Client: How does a binder cover exposed aromatic rings while also satisfying the charged side chains around them? That is the problem posed by my target, a CSD domain-containing protein from Bacillota.

Target sequence: MHNFLPIKEEVLMEHGTVKWFNAEKGYGFITREDGSDVFVHFSAIQGDGYKTLEEGQGVTFDVEQSDRGPQAVNVVKD

Starting minibinder, 73 residues: SNMTPEEIRRLYRRLKKERLKEMSRDLFALYRRKGMSPAEARREIAKARKLLIQYLEGEKREMLEAAREAERQ

This is the structural model for those sequences.
């Protein structure tokens, strides 16, 4: 068993653009690079500020498959 | 407090109706502002409706499972 790990491991997330977000209800859609949309709930938004997104906002995120369908998670505003 | 399965089903029937109406209105206005024809806008909204329905149905299933487990306790 080797005693060391790679110095760096790159993790590639998706980039996209917020299509629409309802701040009152806390959900919306992000357009992915392939042109499809993915659902986002406000609880997936990272950071210390308000848990809202605005139309046209660039974001970086992962897509998680779940029993509620595909969802954007770990959403960071660019 | 615990909701019964019947109360959960009634809640989600109402939420789905209200959320789909609100989303469709907002997306239609957005797509029209971007120059999309009414027919194109409606086609794109149909895709968004599927995603929202999938989310709400999954959330409902989770709540119903929890409620049915509580009834067995």
């Amino acid at each position: 068993m080797h005693n060391f790990l790679p110095i760096k491991e790159e993790v590639l997330m998706e980039h996209g653009t917020v299509k629409w977000f309802n701040a009152e209800k806390g959900y919306g859609f992000i357009t992915r690079e392939d042109g499809s949309d993915v659902f986002v709930h406000f609880s997936a938004i990272q950071g210390d500020g308000y848990k809202t997104l605005e139309e046209g906002q660039g974001v970086t995120f992962d897509v998680e498959q779940s029993d509620r369908g595909p969802q954007a998670v770990n959403v960071v505003k660019d | 407090s615990n909701m019964t399965p019947e109360e959960i089903r009634r809640l989600y029937r109402r939420l789905k109706k209200e959320r789909l109406k609100e989303m469709s209105r907002d997306l239609f206005a957005l797509y029209r502002r971007k120059g999309m024809s009414p027919a194109e806008a409606r086609r794109e909204i149909a895709k968004a409706r599927k995603l929202l329905i999938q989310y709400l149905e999954g959330e409902k299933r989770e709540m119903l499972e929890a409620a049915r487990e509580a009834e067995r306790q």

Consultant: The binder lays two helices across the target's strands and neighbouring loops. Every structure and outcome here is computed, with no measurement behind it. Each round alters the incumbent, the best design so far, and swaps always name binder residues.

Client: What does M23A do?

Consultant: M23, in helix 1, rests against target W20 and F29. Predicted affinity is higher with alanine, so this becomes the incumbent. A23 keeps only the W20 contact, while binder L27 now reaches target K19. A shorter side chain may let the helix settle more comfortably.

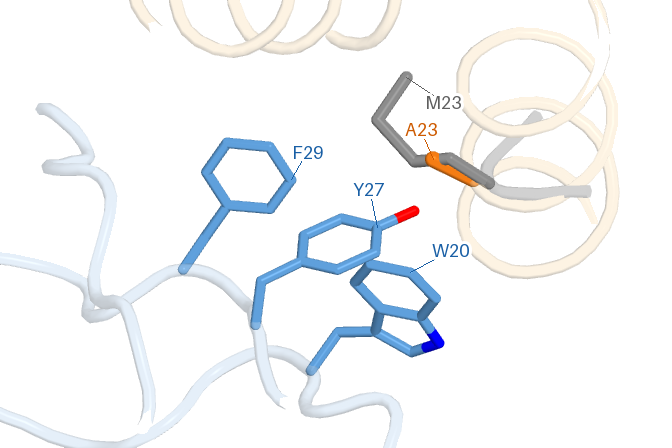
M23A beside target W20, Y27 and F29, with the old side chain gray, the new one orange and target residues blue. In every panel, a dashed line is a polar contact in that particular model; the text goes by what most predictions agree on, which may be fewer bonds.

Client: And L52I, in helix 2?

Consultant: L52 leans on target Y27. The swap scores far below the incumbent and is dropped. Isoleucine touches both Y27 and target F29, so the contacts don't explain the loss.

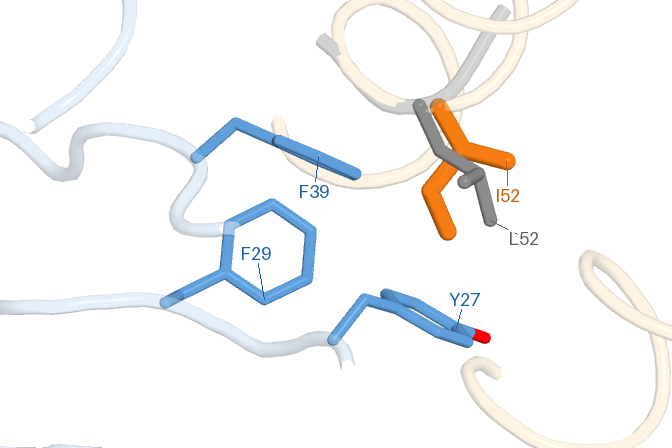
L52I near target Y27, F29 and F39.

Client: What about R19W, L27Y, R61M and E62D together?

Consultant: R19 lies against target K25 and Y27, and L27 against target K19, W20 and F29. R61 hydrogen-bonds to the target's D67 backbone, and E62 pairs with target R68. The combination is expected to hurt badly. M61 has no steady partner, and binder Q54 and Y55 lose contacts with target G69 and R68. A loosened hold on that loop may matter, but no single swap can be blamed.

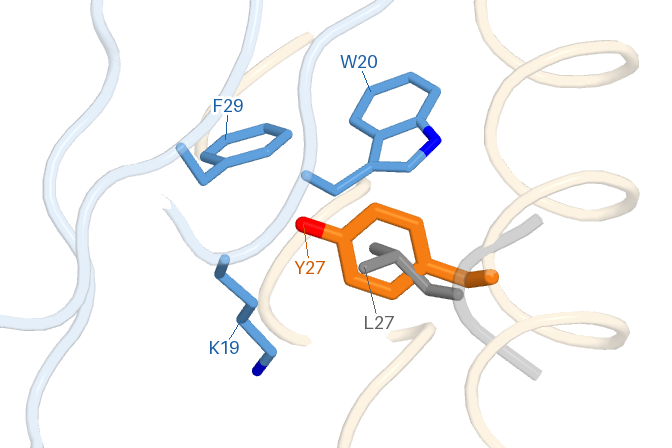
L27Y with target K19, W20 and F29.

Client: How does R19V fare?

Consultant: Besides its packing, R19 makes a backbone hydrogen bond with target Y27. Valine scores below the incumbent. It still touches target K25 and Y27, but the hydrogen bond goes, as does binder L51's contact with target D37. Extra packing by binder L52 apparently doesn't compensate.

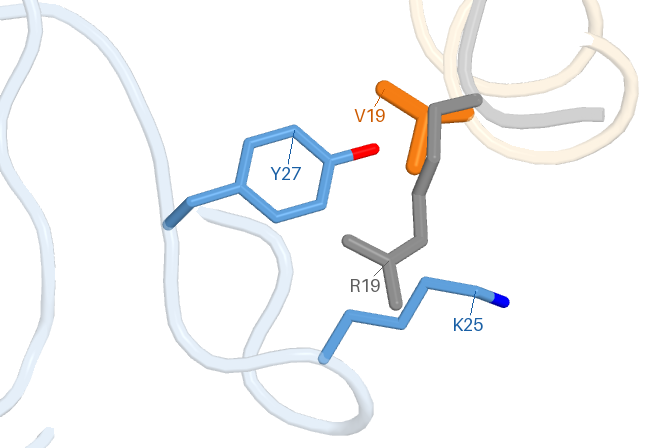
R19V beside target K25 and Y27.

Client: Suppose L52P, Q54S, Y55E and G58Y come together?

Consultant: L52 meets target Y27, Q54 meets target G69, and Y55 nestles among target F39, H41, R68 and Q71. G58 grazes target D67 and R68. Predicted affinity is far lower, and the binder cannot be placed reliably. Proline could disrupt the helix, though the other swaps are suspects too.

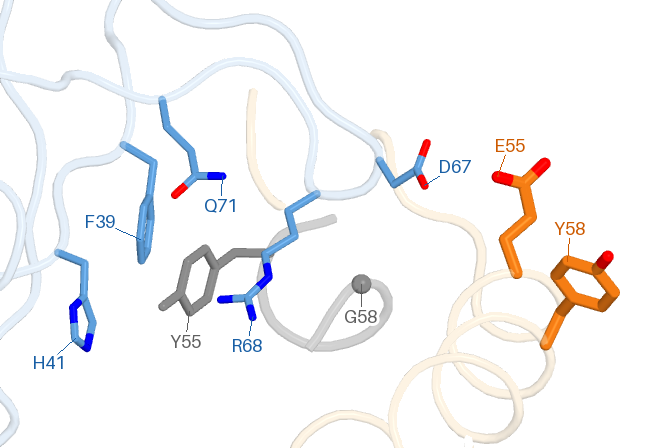
Y55E and G58Y, laid onto the earlier design's pose, with target F39, H41, D67, R68 and Q71.

Client: What happens with E22K?

Consultant: E22 forms a salt bridge with target K25. Reversing its charge scores far below the incumbent. The new lysine only brushes target N22, and probably trades attraction to K25 for repulsion.

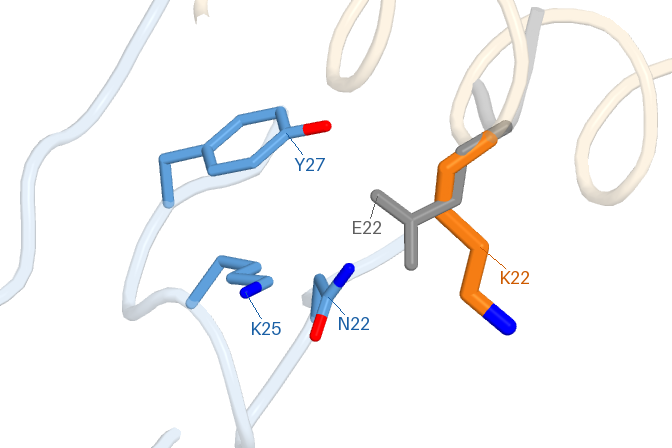
E22K near target N22, K25 and Y27.

Client: And A23I?

Consultant: A23 touches only target W20. The result is about level, so alanine stays. Isoleucine adds target Y27 and F29, and binder E22 gains contacts too, without evident benefit. Small size therefore seems not to be the whole reason alanine beats methionine.

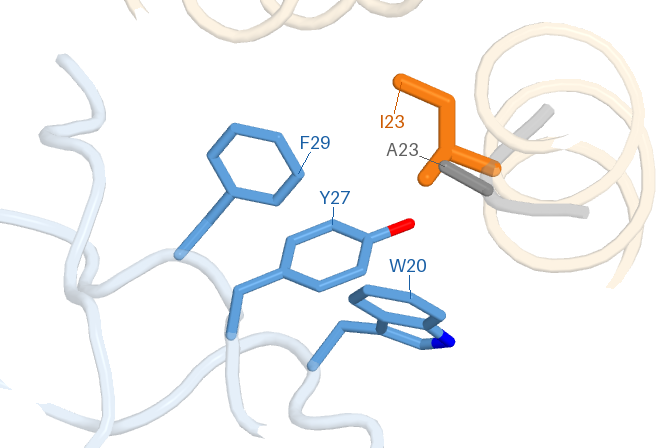
A23I with target W20, Y27 and F29.

Client: What does G58Q do?

Consultant: G58 sits at the edge of contact with target D67 and R68. Glutamine is expected to hurt greatly, and no dependable binding arrangement emerges. The helix may pass too close to that loop to fit a large side chain.

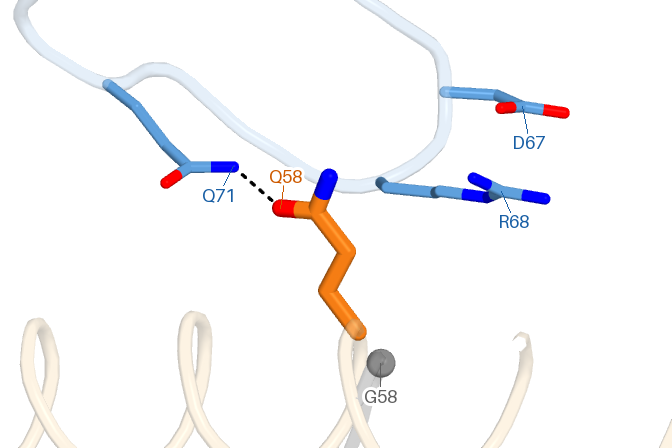
G58Q beside target D67, R68 and Q71.

Client: How about a round with A23L, D26W, R33K and Q54E?

Consultant: A23 and D26 both contact target W20, with D26 also hydrogen-bonding to it. R33 pairs with target E55, and Q54 touches target G69. This variant scores far below the incumbent, with no trustworthy pose. Crowding around W20 is plausible, but the swaps cannot be separated.

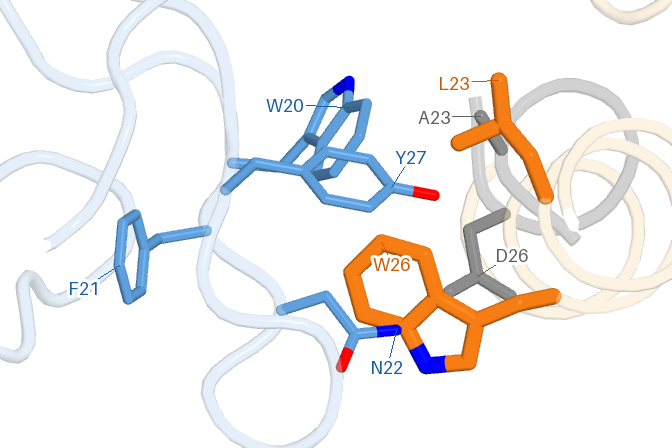
D26W and A23L near target W20, F21, N22 and Y27.

Client: And M36L?

Consultant: M36 lies in a binder loop, without lasting target contact. Predicted affinity is essentially unchanged, and methionine stays. Leucine finds no partner either, which likely explains the tie.

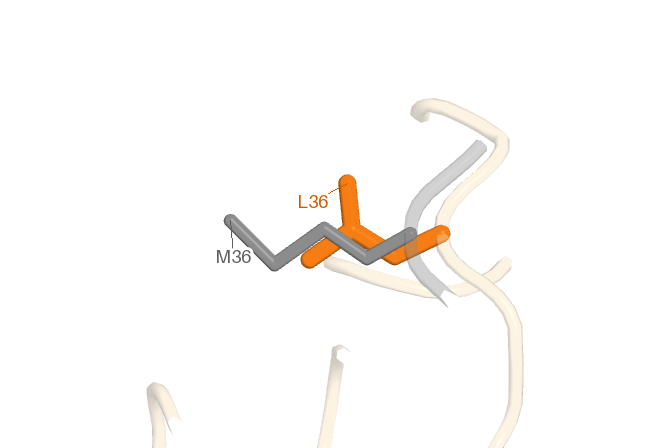
M36L, with no target residue close enough to draw.

Client: What of L52V, G58W, E59Q and R61H?

Consultant: L52 contacts target Y27, and G58 skims target D67 and R68. E59 forms a salt bridge with that R68, while R61 bonds to the D67 backbone. Predicted affinity falls sharply, and the binder's placement becomes uncertain. Bulk at binder position 58 would fit the glutamine result, although this round doesn't isolate it.

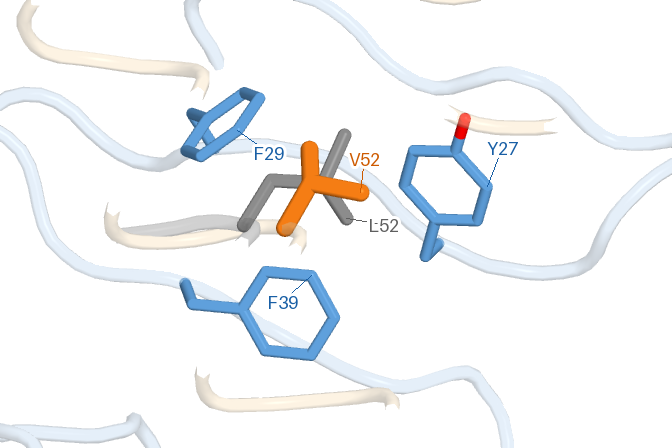
L52V with target Y27, F29 and F39.

Client: And E22P, A48S, R61L and E62R?

Consultant: E22 and E62 pair with target K25 and R68 respectively, A48 rests on target F29, and R61 holds the target's D67 backbone. The set is expected to hurt severely and yields no convincing complex. A proline within a helix and a positive charge facing R68 are both possible causes.

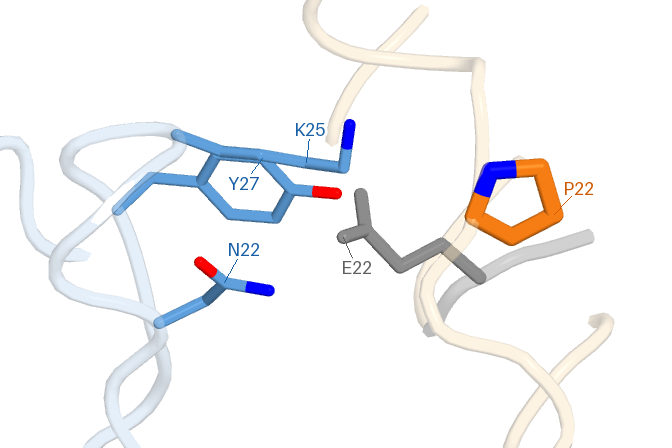
E22P beside target N22, K25 and Y27.

Client: What does Y55M change?

Consultant: Y55 fits against target F39, H41, R68 and Q71 and hydrogen-bonds to R68. Methionine scores far below it, leaving the binding mode unresolved. Tyrosine probably anchors this helix, offering a flat ring and a hydroxyl that methionine lacks.

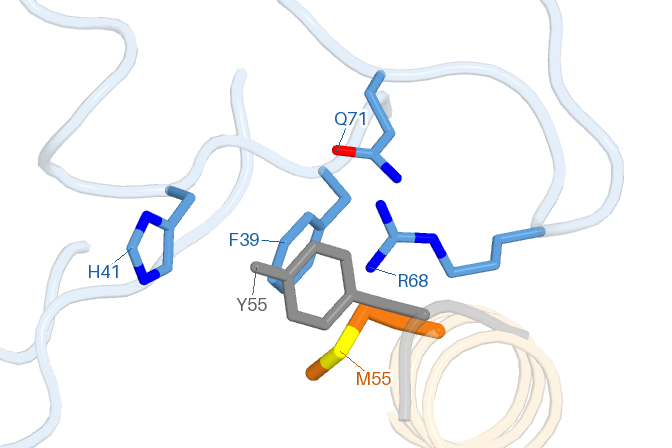
Y55M among target F39, H41, R68 and Q71.

Client: How does R19E do?

Consultant: R19 touches target Y27 and holds its positive charge near target K25. Predicted affinity is lower with glutamate. E19 gains a salt bridge to K25, but binder E22 loses its own, and contacts along helix 2 shift. The two glutamates may simply compete for one lysine.

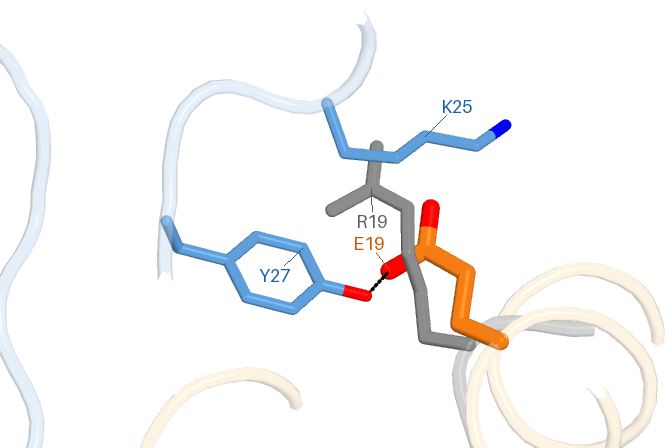
R19E near target K25 and Y27.

Client: And R19W by itself?

Consultant: This replaces the same arginine against target K25 and Y27. Tryptophan scores above the incumbent and is carried forward. It keeps both contacts and the backbone hydrogen bond, and also reaches target F39. Elsewhere, binder R61 gains a salt bridge with target D67, while some contacts with target R68 and G69 go. A broad, neutral ring plausibly covers the aromatic patch without repelling K25. The earlier loss involving this swap thus seems to depend on its companions.

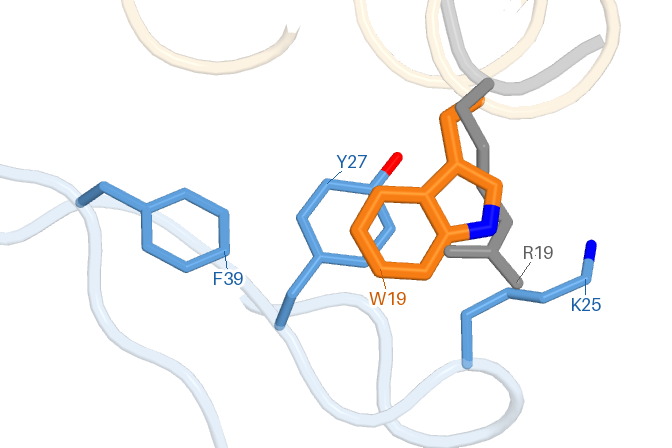
R19W with target K25, Y27 and F39.

Client: What about K21R?

Consultant: K21, in helix 1, has no regular target partner. The swap scores about even and isn't kept. Arginine stays out of the interface too, so presumably little changes.

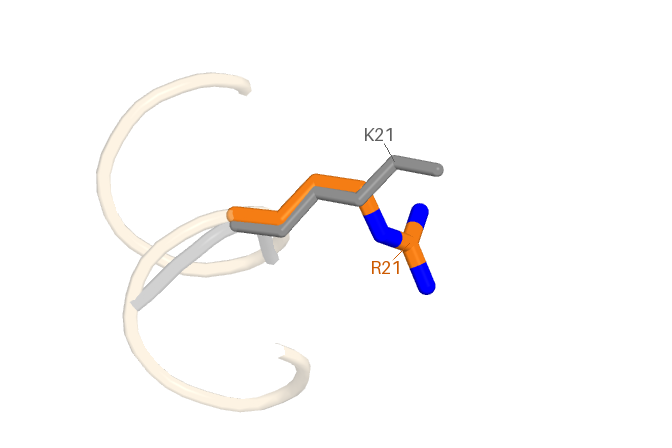
K21R, with no target residue near enough to show.

Client: And K34R, A48K, L51M and L52I together?

Consultant: In the incumbent, K34 just grazes target E55, and A48 touches target F29. L51 meets target F29 and P70, and L52 meets target Y27, F29 and F39. The combination is expected to help, and all four swaps are kept. R34 forms a salt bridge with E55, and K48 forms one with target D37, despite nearby target K19. M51 spans target F29, V38 and F39, while I52 holds Y27 and F29. The new charge pairs and repacking may both contribute, but no swap earns individual credit. L52I, costly alone earlier, is either accommodated or outweighed here.

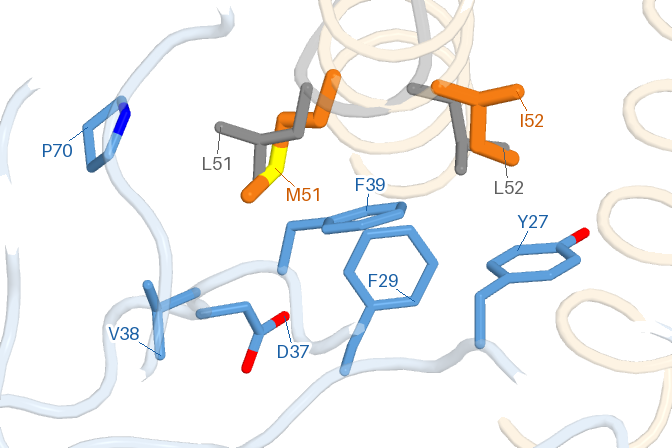
L51M and L52I with target Y27, F29, D37, V38, F39 and P70.

Client: Which design comes out best overall?

Consultant: That one, carrying R19W, M23A, K34R, A48K, L51M and L52I. Its predicted affinity is far higher than the starting design's, and its interface is modelled with confidence.

Final sequence: SNMTPEEIRRLYRRLKKEWLKEASRDLFALYRRRGMSPAEARREIAKKRKMIIQYLEGEKREMLEAAREAERQ

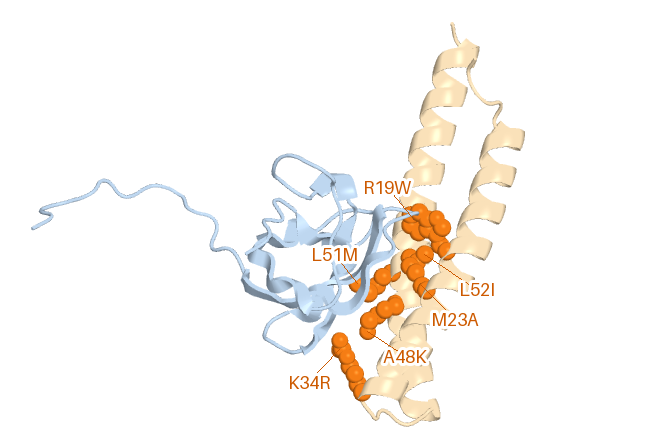
The final complex, with the target pale blue, the binder pale orange and side chains that differ from the start as orange spheres.

Client: So what does this target want from a binder?

Consultant: The predictions favor aromatic and other nonpolar side chains over its rings. Binder W19 covers target Y27 and F39, and binder Y55 engages target F39, H41 and R68. Between them, binder M51 and I52 share target F29. Against target W20, alanine or isoleucine serves at binder position 23, alongside binder D26 and L27.

Around the rim, they favor complementary charges: binder E22 for target K25, binder R33 and R34 for target E55, binder K48 for target D37, binder R61 for target D67, and binder E59 and E62 for target R68. Of these, only E22 has support from a single swap.

They argue against reversing that charge, replacing Y55, or putting valine or glutamate at binder position 19. Helical prolines look risky, though they appear only alongside other swaps. Binder position 58 is best left as glycine, since every variant with a larger residue there scores far below the incumbent.